# Nanobody mutations against a Weissella confusa HNH endonuclease family protein

The surface covered by this nanobody combined short strands, neighbouring helices and a long loop near the target's N-terminus, mixing aromatic and aliphatic side chains with polar ones. The target was an HNH endonuclease family protein from Weissella confusa, possibly a single domain of it. Every structure and outcome here was computed, with no binding measurements behind it.

Target: MCLKSFTIKSWQKNQSETMLPNNLQKIHYEHILPENPKSGSEWMKDFPDDTTREHLTKTLGNATLLIGSKNEKLGNKEFSDKREIYKTSSLIENRRLAENKRWTTKEIKKRSVLLAEQFVKLYK

Starting nanobody: QVQLVESGGGLVQPRGSLRLSCAASGFIFSILGISWYRQAPGKEREMVSTIFILFRLINYSDSVKGRFTISRDNAKNTVYLHMNSLKPEDTAVYYCNAQLMGGSPWGQGTQVTVSS

Numbering runs sequentially along each chain, without an antibody scheme. Each mutant was compared with the working design, the best so far. At first that was the starting nanobody, which had no reliable docked position.

## F52M

F52M in CDR2 was predicted to be harmful. It traded an aromatic ring for a flexible chain, but neither version docked convincingly, so contacts could not explain the drop. It was discarded.

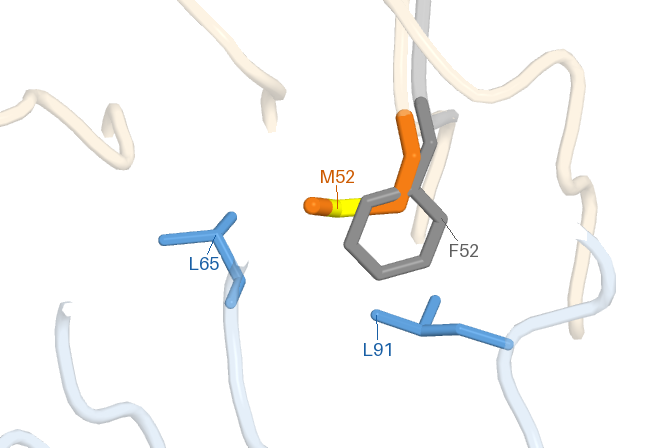
F52M near target Leu65 and Leu91, with the old binder overlaid on the new pose (old side chain gray, new orange, target residues blue). Throughout, dashed lines are the polar contacts of just the one model drawn; the description keeps to bonds found in a majority of the models.

## S30F/Q99Y

S30F/Q99Y came out as harmless in the prediction, with no real gain. Adding aromatic rings to CDR1 and CDR3 left the placement uncertain, and the pair was not kept.

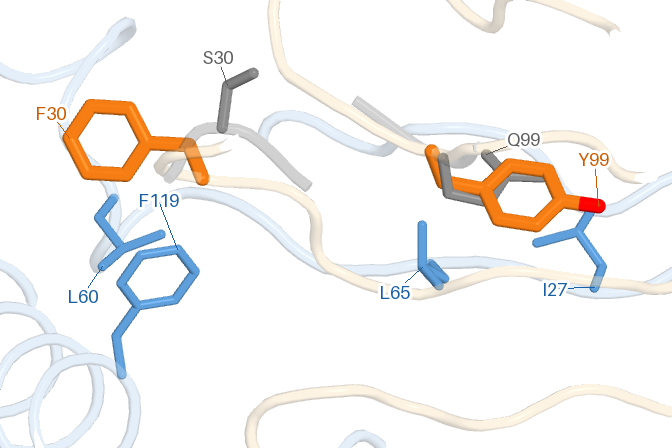
S30F/Q99Y with target Ile27, Leu60, Leu65 and Phe119, the old binder overlaid on the new pose.

## G102S

The calculation was indifferent to G102S. Replacing this CDR3 glycine produced no dependable pose, so the starting sequence stayed.

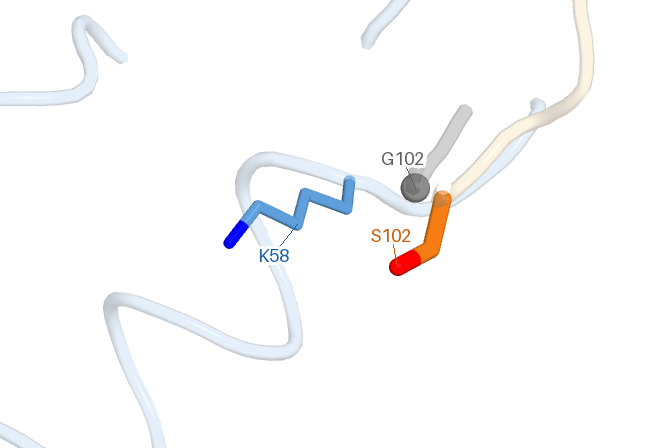
G102S beside target Lys58.

## G33S/F55Y/Q99Y

G33S/F55Y/Q99Y was favored by the calculation and became the working design. A credible complex appeared for the first time. In CDR2, Tyr55 lay against target Trp11 and Leu65, with a backbone hydrogen bond to Trp11. Tyr99 in CDR3 rested on target Tyr29, which Ser33 in CDR1 only grazed.

Tyrosine plausibly suited these aromatic and aliphatic partners, but no single mutation could take the credit. Q99Y had not been enough when paired with S30F.

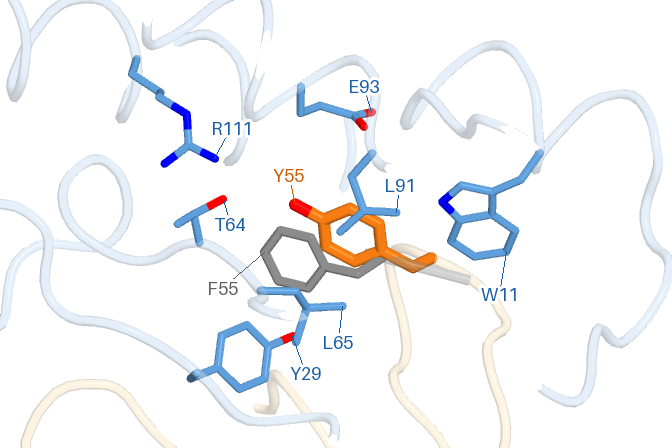
F55Y with target Trp11, Tyr29, Leu65, Leu91 and Glu93.

## I28V/L32M/Y55G

I28V/L32M/Y55G was predicted to be very harmful and was dropped. In CDR1, Ile28 had leaned on target Tyr123, while Leu32 had contacted target Tyr29 and Phe119 and made a backbone hydrogen bond to Tyr29. The mutant altered both, removed the Tyr55 ring and no longer docked reliably. Lost hydrophobic packing was a likely cause, though the blame could not be divided.

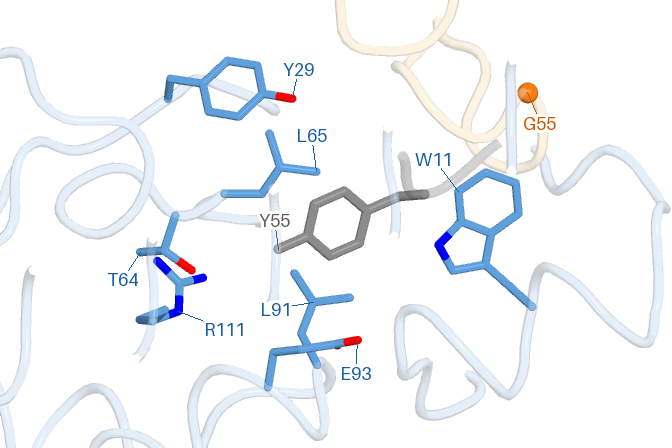
Y55G with target Trp11, Tyr29, Leu65 and Leu91, the mutant overlaid on the earlier pose.

## L32H/Y55V

The calculation disfavored L32H/Y55V, so it was set aside. The pose again became uncertain. Histidine brought polarity to the spot where Leu32 met target Tyr29 and Phe119, and valine may have been too short to reach target Trp11 and Leu65. Like the previous mutant, this one changed both positions, leaving their separate importance unresolved.

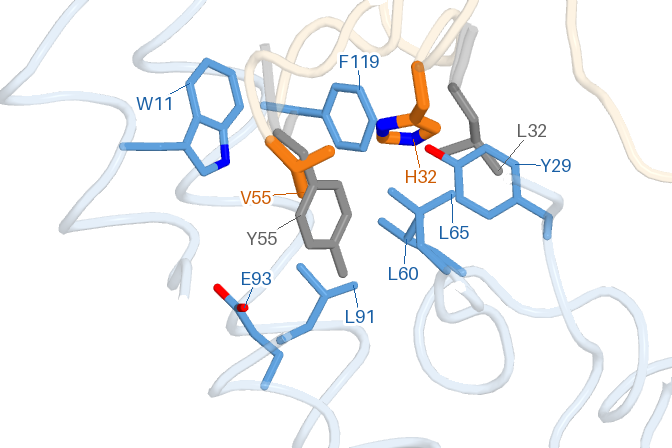
L32H/Y55V with target Trp11, Tyr29, Leu65 and Phe119, the mutant overlaid on the earlier pose.

## M101P/G102S

M101P/G102S in CDR3 was predicted to be helpful and was carried forward. Met101 had touched target Lys58 and Ala63, whereas Pro101 sat against target Lys58, Thr59 and Leu60. Position 102 made no lasting contact before or after, and framework Lys65 gained a hydrogen bond to target Asn22.

A compact residue may have fitted this stretch better. G102S alone had changed little, but in a nanobody without a settled pose, so its share remained unknown.

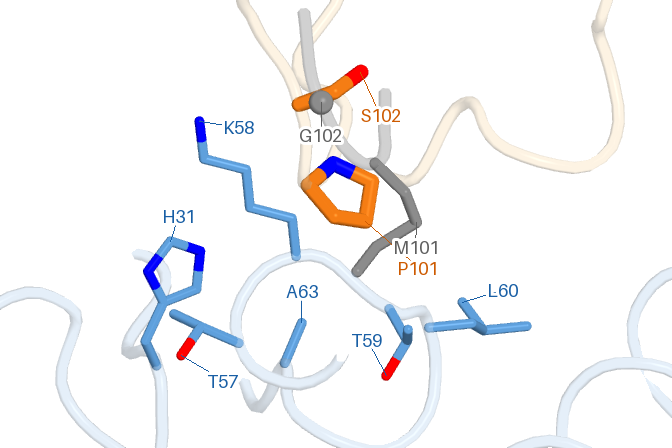
M101P/G102S with target His31, Lys58, Thr59, Leu60 and Ala63.

## P101S

P101S was predicted to be harmless, though no improvement, and proline stayed. Serine kept the contact with target Lys58 but exchanged the other packing for hydrogen bonds to target His31 and the backbone of Lys58 and Thr59. Binder Arg56 also swapped a hydrogen bond to the target Gln15 backbone for a salt bridge with Glu17. The site apparently accepted either small residue, so proline's rigidity did not seem essential.

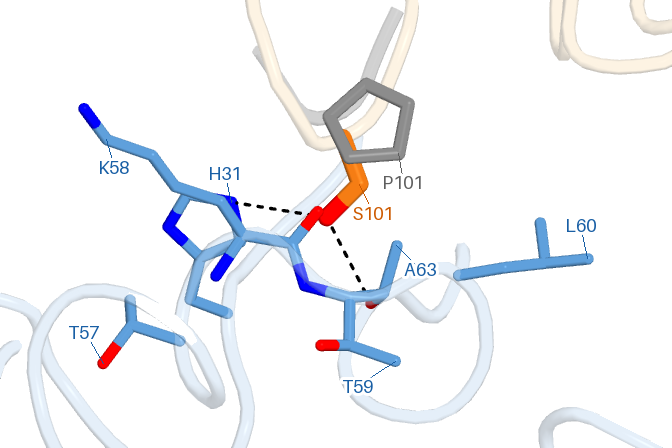
P101S with target His31, Lys58, Thr59 and Leu60.

## S30F/I53F

The calculation favored S30F/I53F, making it the working design. Ser30 in CDR1 had hardly reached target Phe119, but Phe30 nestled against target Leu60, Ala116 and Phe119, a nonpolar patch well suited to a ring. In CDR2, Ile53 had contacted target Tyr123, while Phe53 only brushed Leu122.

The nanobody shifted, loosening Ile28 from target Tyr123 and Arg56 from target Gln15 and Glu17. The contacts pointed toward Phe30, although the mutations came together and S30F had not helped in the earlier pairing.

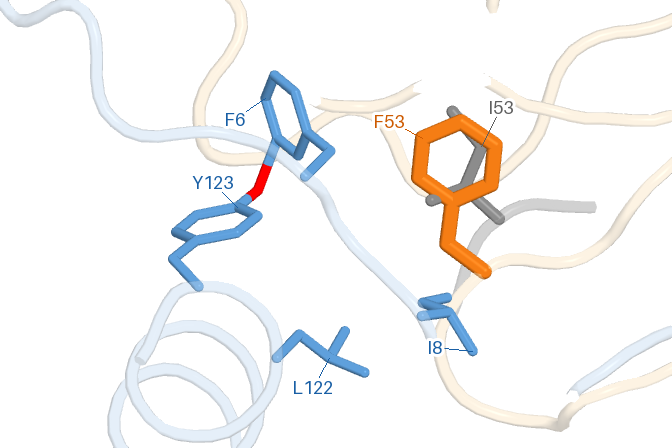
I53F with target Phe6, Ile8, Leu122 and Tyr123.

## F30V

F30V was predicted to be harmful and was rejected. Valine held none of the ring's contacts with target Leu60, Ala116 and Phe119. The pose moved, taking binder Leu54 from target Gln118 and Phe119 to Tyr29, Thr64 and Leu65. This single mutation suggested that position 30 needed reach as well as hydrophobicity.

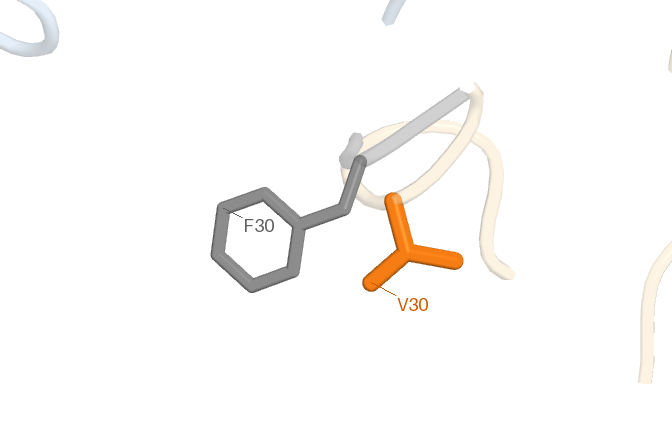
F30V with the old binder overlaid on the new pose and no target residue near enough to draw.

## I51E/R56T

I51E/R56T in CDR2 was strongly disfavored by the calculation and went no further. No trustworthy pose remained, although Ile51 had made no persistent target contact and Arg56 had only skimmed target Trp11 and Thr18. Those contacts explained little. Glutamate may have disturbed the nanobody's own packing, or the more negative charge may have suited the site poorly.

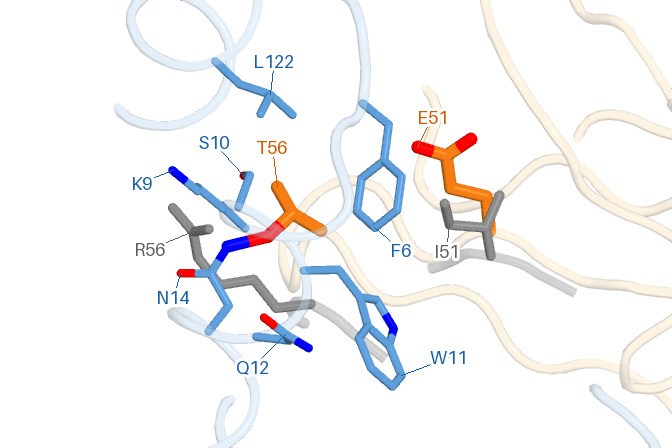
I51E/R56T with target Phe6, Lys9, Trp11 and Leu122.

## I28G

I28G in CDR1 was predicted to be harmful, so isoleucine stayed. Only a faint contact with target Tyr123 vanished locally, but the pose shifted. Binder Leu54 left target Gln118, and Tyr55 lost its contact with target Tyr29 and its hydrogen bond to the Leu65 backbone, gaining one to Arg111. Glycine may have made CDR1 too flexible.

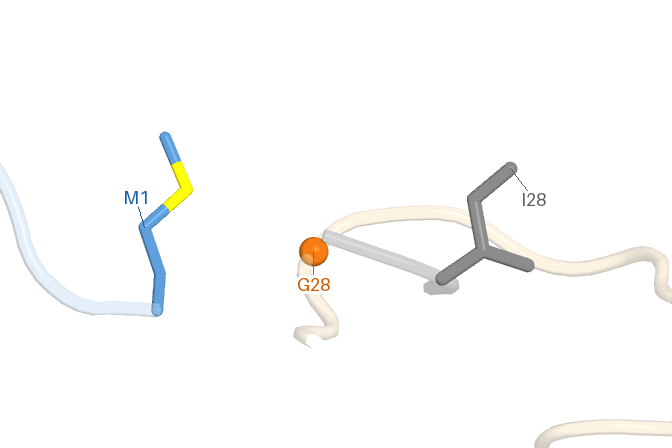
I28G near target Met1, with the old binder overlaid on the new pose.

## F52L

F52L was favored by the calculation and adopted. Phe52 in CDR2 had contacted target Ile27, Tyr29 and Leu65, and leucine retained Ile27 and Leu65. As the pose adjusted, binder Thr50 reached target Ile27. Ser33 packed against and hydrogen-bonded to target Tyr29, which Leu32 and Tyr55 released.

A branched aliphatic side chain may have fitted these strand residues better. Simply removing the ring had not helped with methionine, although that comparison involved the undocked starting design.

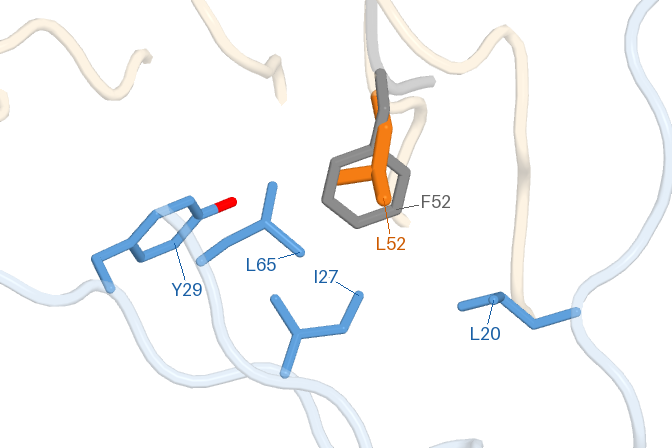
F52L with target Leu20, Ile27, Tyr29 and Leu65.

## F30L/P101Y

The prediction for F30L/P101Y was severely harmful, and the pair was discarded. Phe30 had covered target Leu60, Ala116 and Phe119, and Pro101 had fitted against target Thr59, Leu60 and Ala63. The mutant had no convincing placement. Leucine may have underfilled the first site, or tyrosine crowded the second, and both readings agreed with earlier mutants.

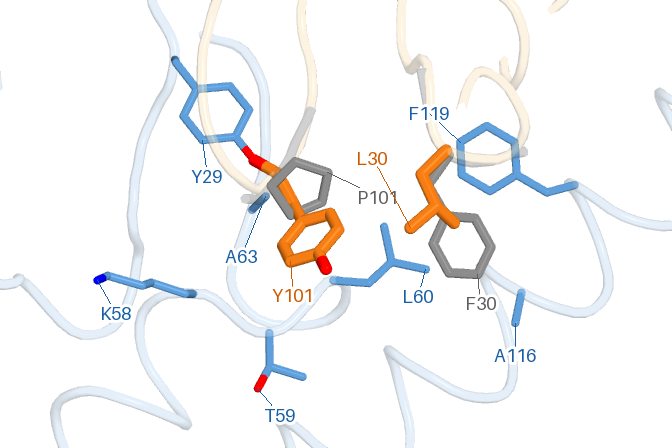
F30L/P101Y with target Thr59, Leu60, Ala63, Ala116 and Phe119.

## I28T

I28T was predicted to be helpful and entered the working design. Threonine, like isoleucine, made only glancing contact with target Tyr123, so local contacts did not explain the gain. Elsewhere, binder Leu54 gained packing on target Ile8 and a main-chain hydrogen bond with Lys9, and Tyr55 reached target Thr7. Binder Ser33, Leu57 and Asn59 lost packing on target Tyr29, Ile8 and Leu20, respectively.

Unlike glycine, threonine keeps isoleucine's β-branching, so it may have preserved the loop's shape while exposing less hydrophobic surface.

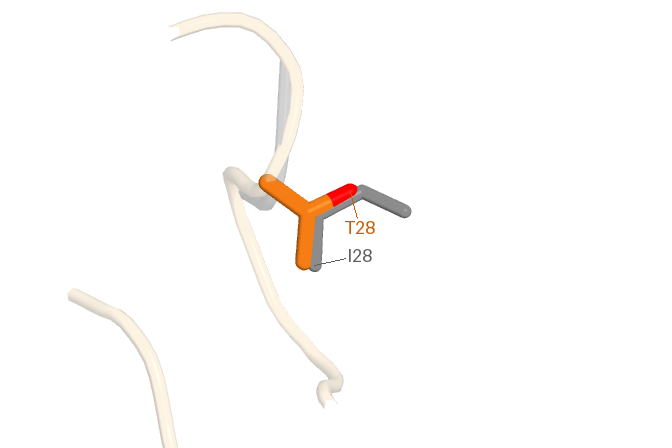
I28T, with no target residue near enough to draw.

## I58R

The calculation heavily disfavored I58R in CDR2, and it was not kept. Ile58 had lain against target Glu17 and Met19 while pairing its main chain with target Thr18 and Leu20. Arginine lost all of this and touched only target Gln15, despite the prospect of a salt bridge with Glu17. Binder Ile51, Leu52 and Leu54 also lost packing. The long, charged side chain probably disrupted the strand-like pairing that β-branched isoleucine supported.

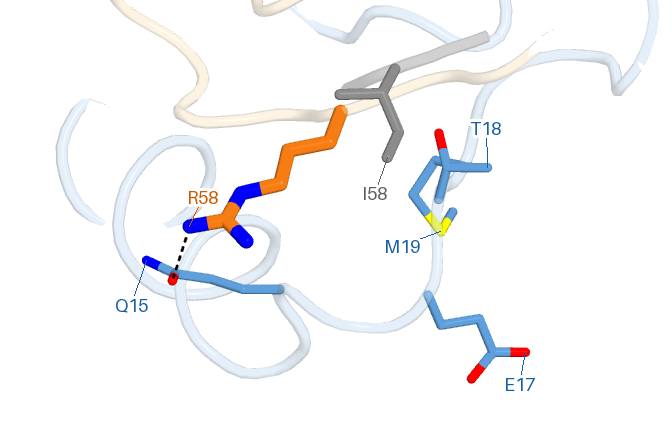
I58R with target Gln15, Glu17, Thr18 and Met19.

## What this target wants from a binder

The best design overall was the one obtained with I28T. It carried I28T/S30F/G33S/F52L/I53F/F55Y/Q99Y/M101P/G102S, had a confidently modelled interface and was predicted to be far better than the start.

Final nanobody: QVQLVESGGGLVQPRGSLRLSCAASGFTFFILSISWYRQAPGKEREMVSTILFLYRLINYSDSVKGRFTISRDNAKNTVYLHMNSLKPEDTAVYYCNAYLPSGSPWGQGTQVTVSS

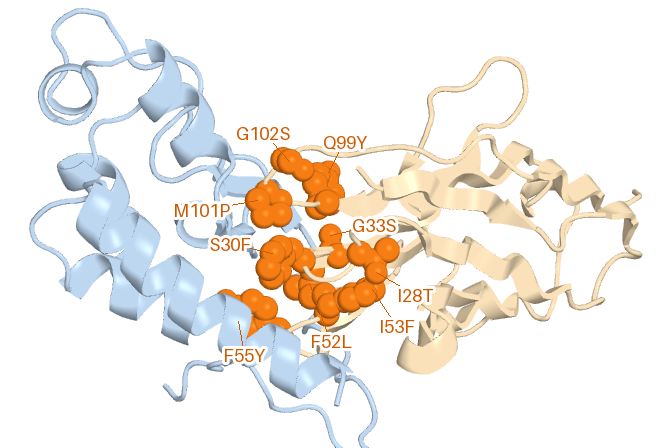
The final complex, with the target pale blue, the binder pale orange and side chains that differ from the start as orange spheres.

The predictions favored a largely hydrophobic CDR2 running along the target's N-terminal loop. Binder Leu54, Arg56 and Ile58 made main-chain hydrogen bonds there, with Ile58 also covering target Met19. Leu52 supplied an aliphatic partner for target Ile27 and Leu65, and Tyr55 ended up against target Thr7, Ile8, Leu91 and Glu93. Framework Arg72, never varied, formed a salt bridge with target Glu17.

In CDR1, the calculation preferred an aromatic ring at position 30 for target Leu60, Ala116 and Phe119, with Leu32 alongside and threonine at the peripheral position 28. In CDR3, Tyr99 rested on target Tyr29, and position 101 did best with a small residue, either proline or serine.

The clearest things to avoid were arginine at binder position 58, valine at 30 and glycine at 28. Shrinking Tyr55, replacing Leu32, enlarging position 101 and making CDR2 more acidic were also disfavored, though only in combination with other mutations.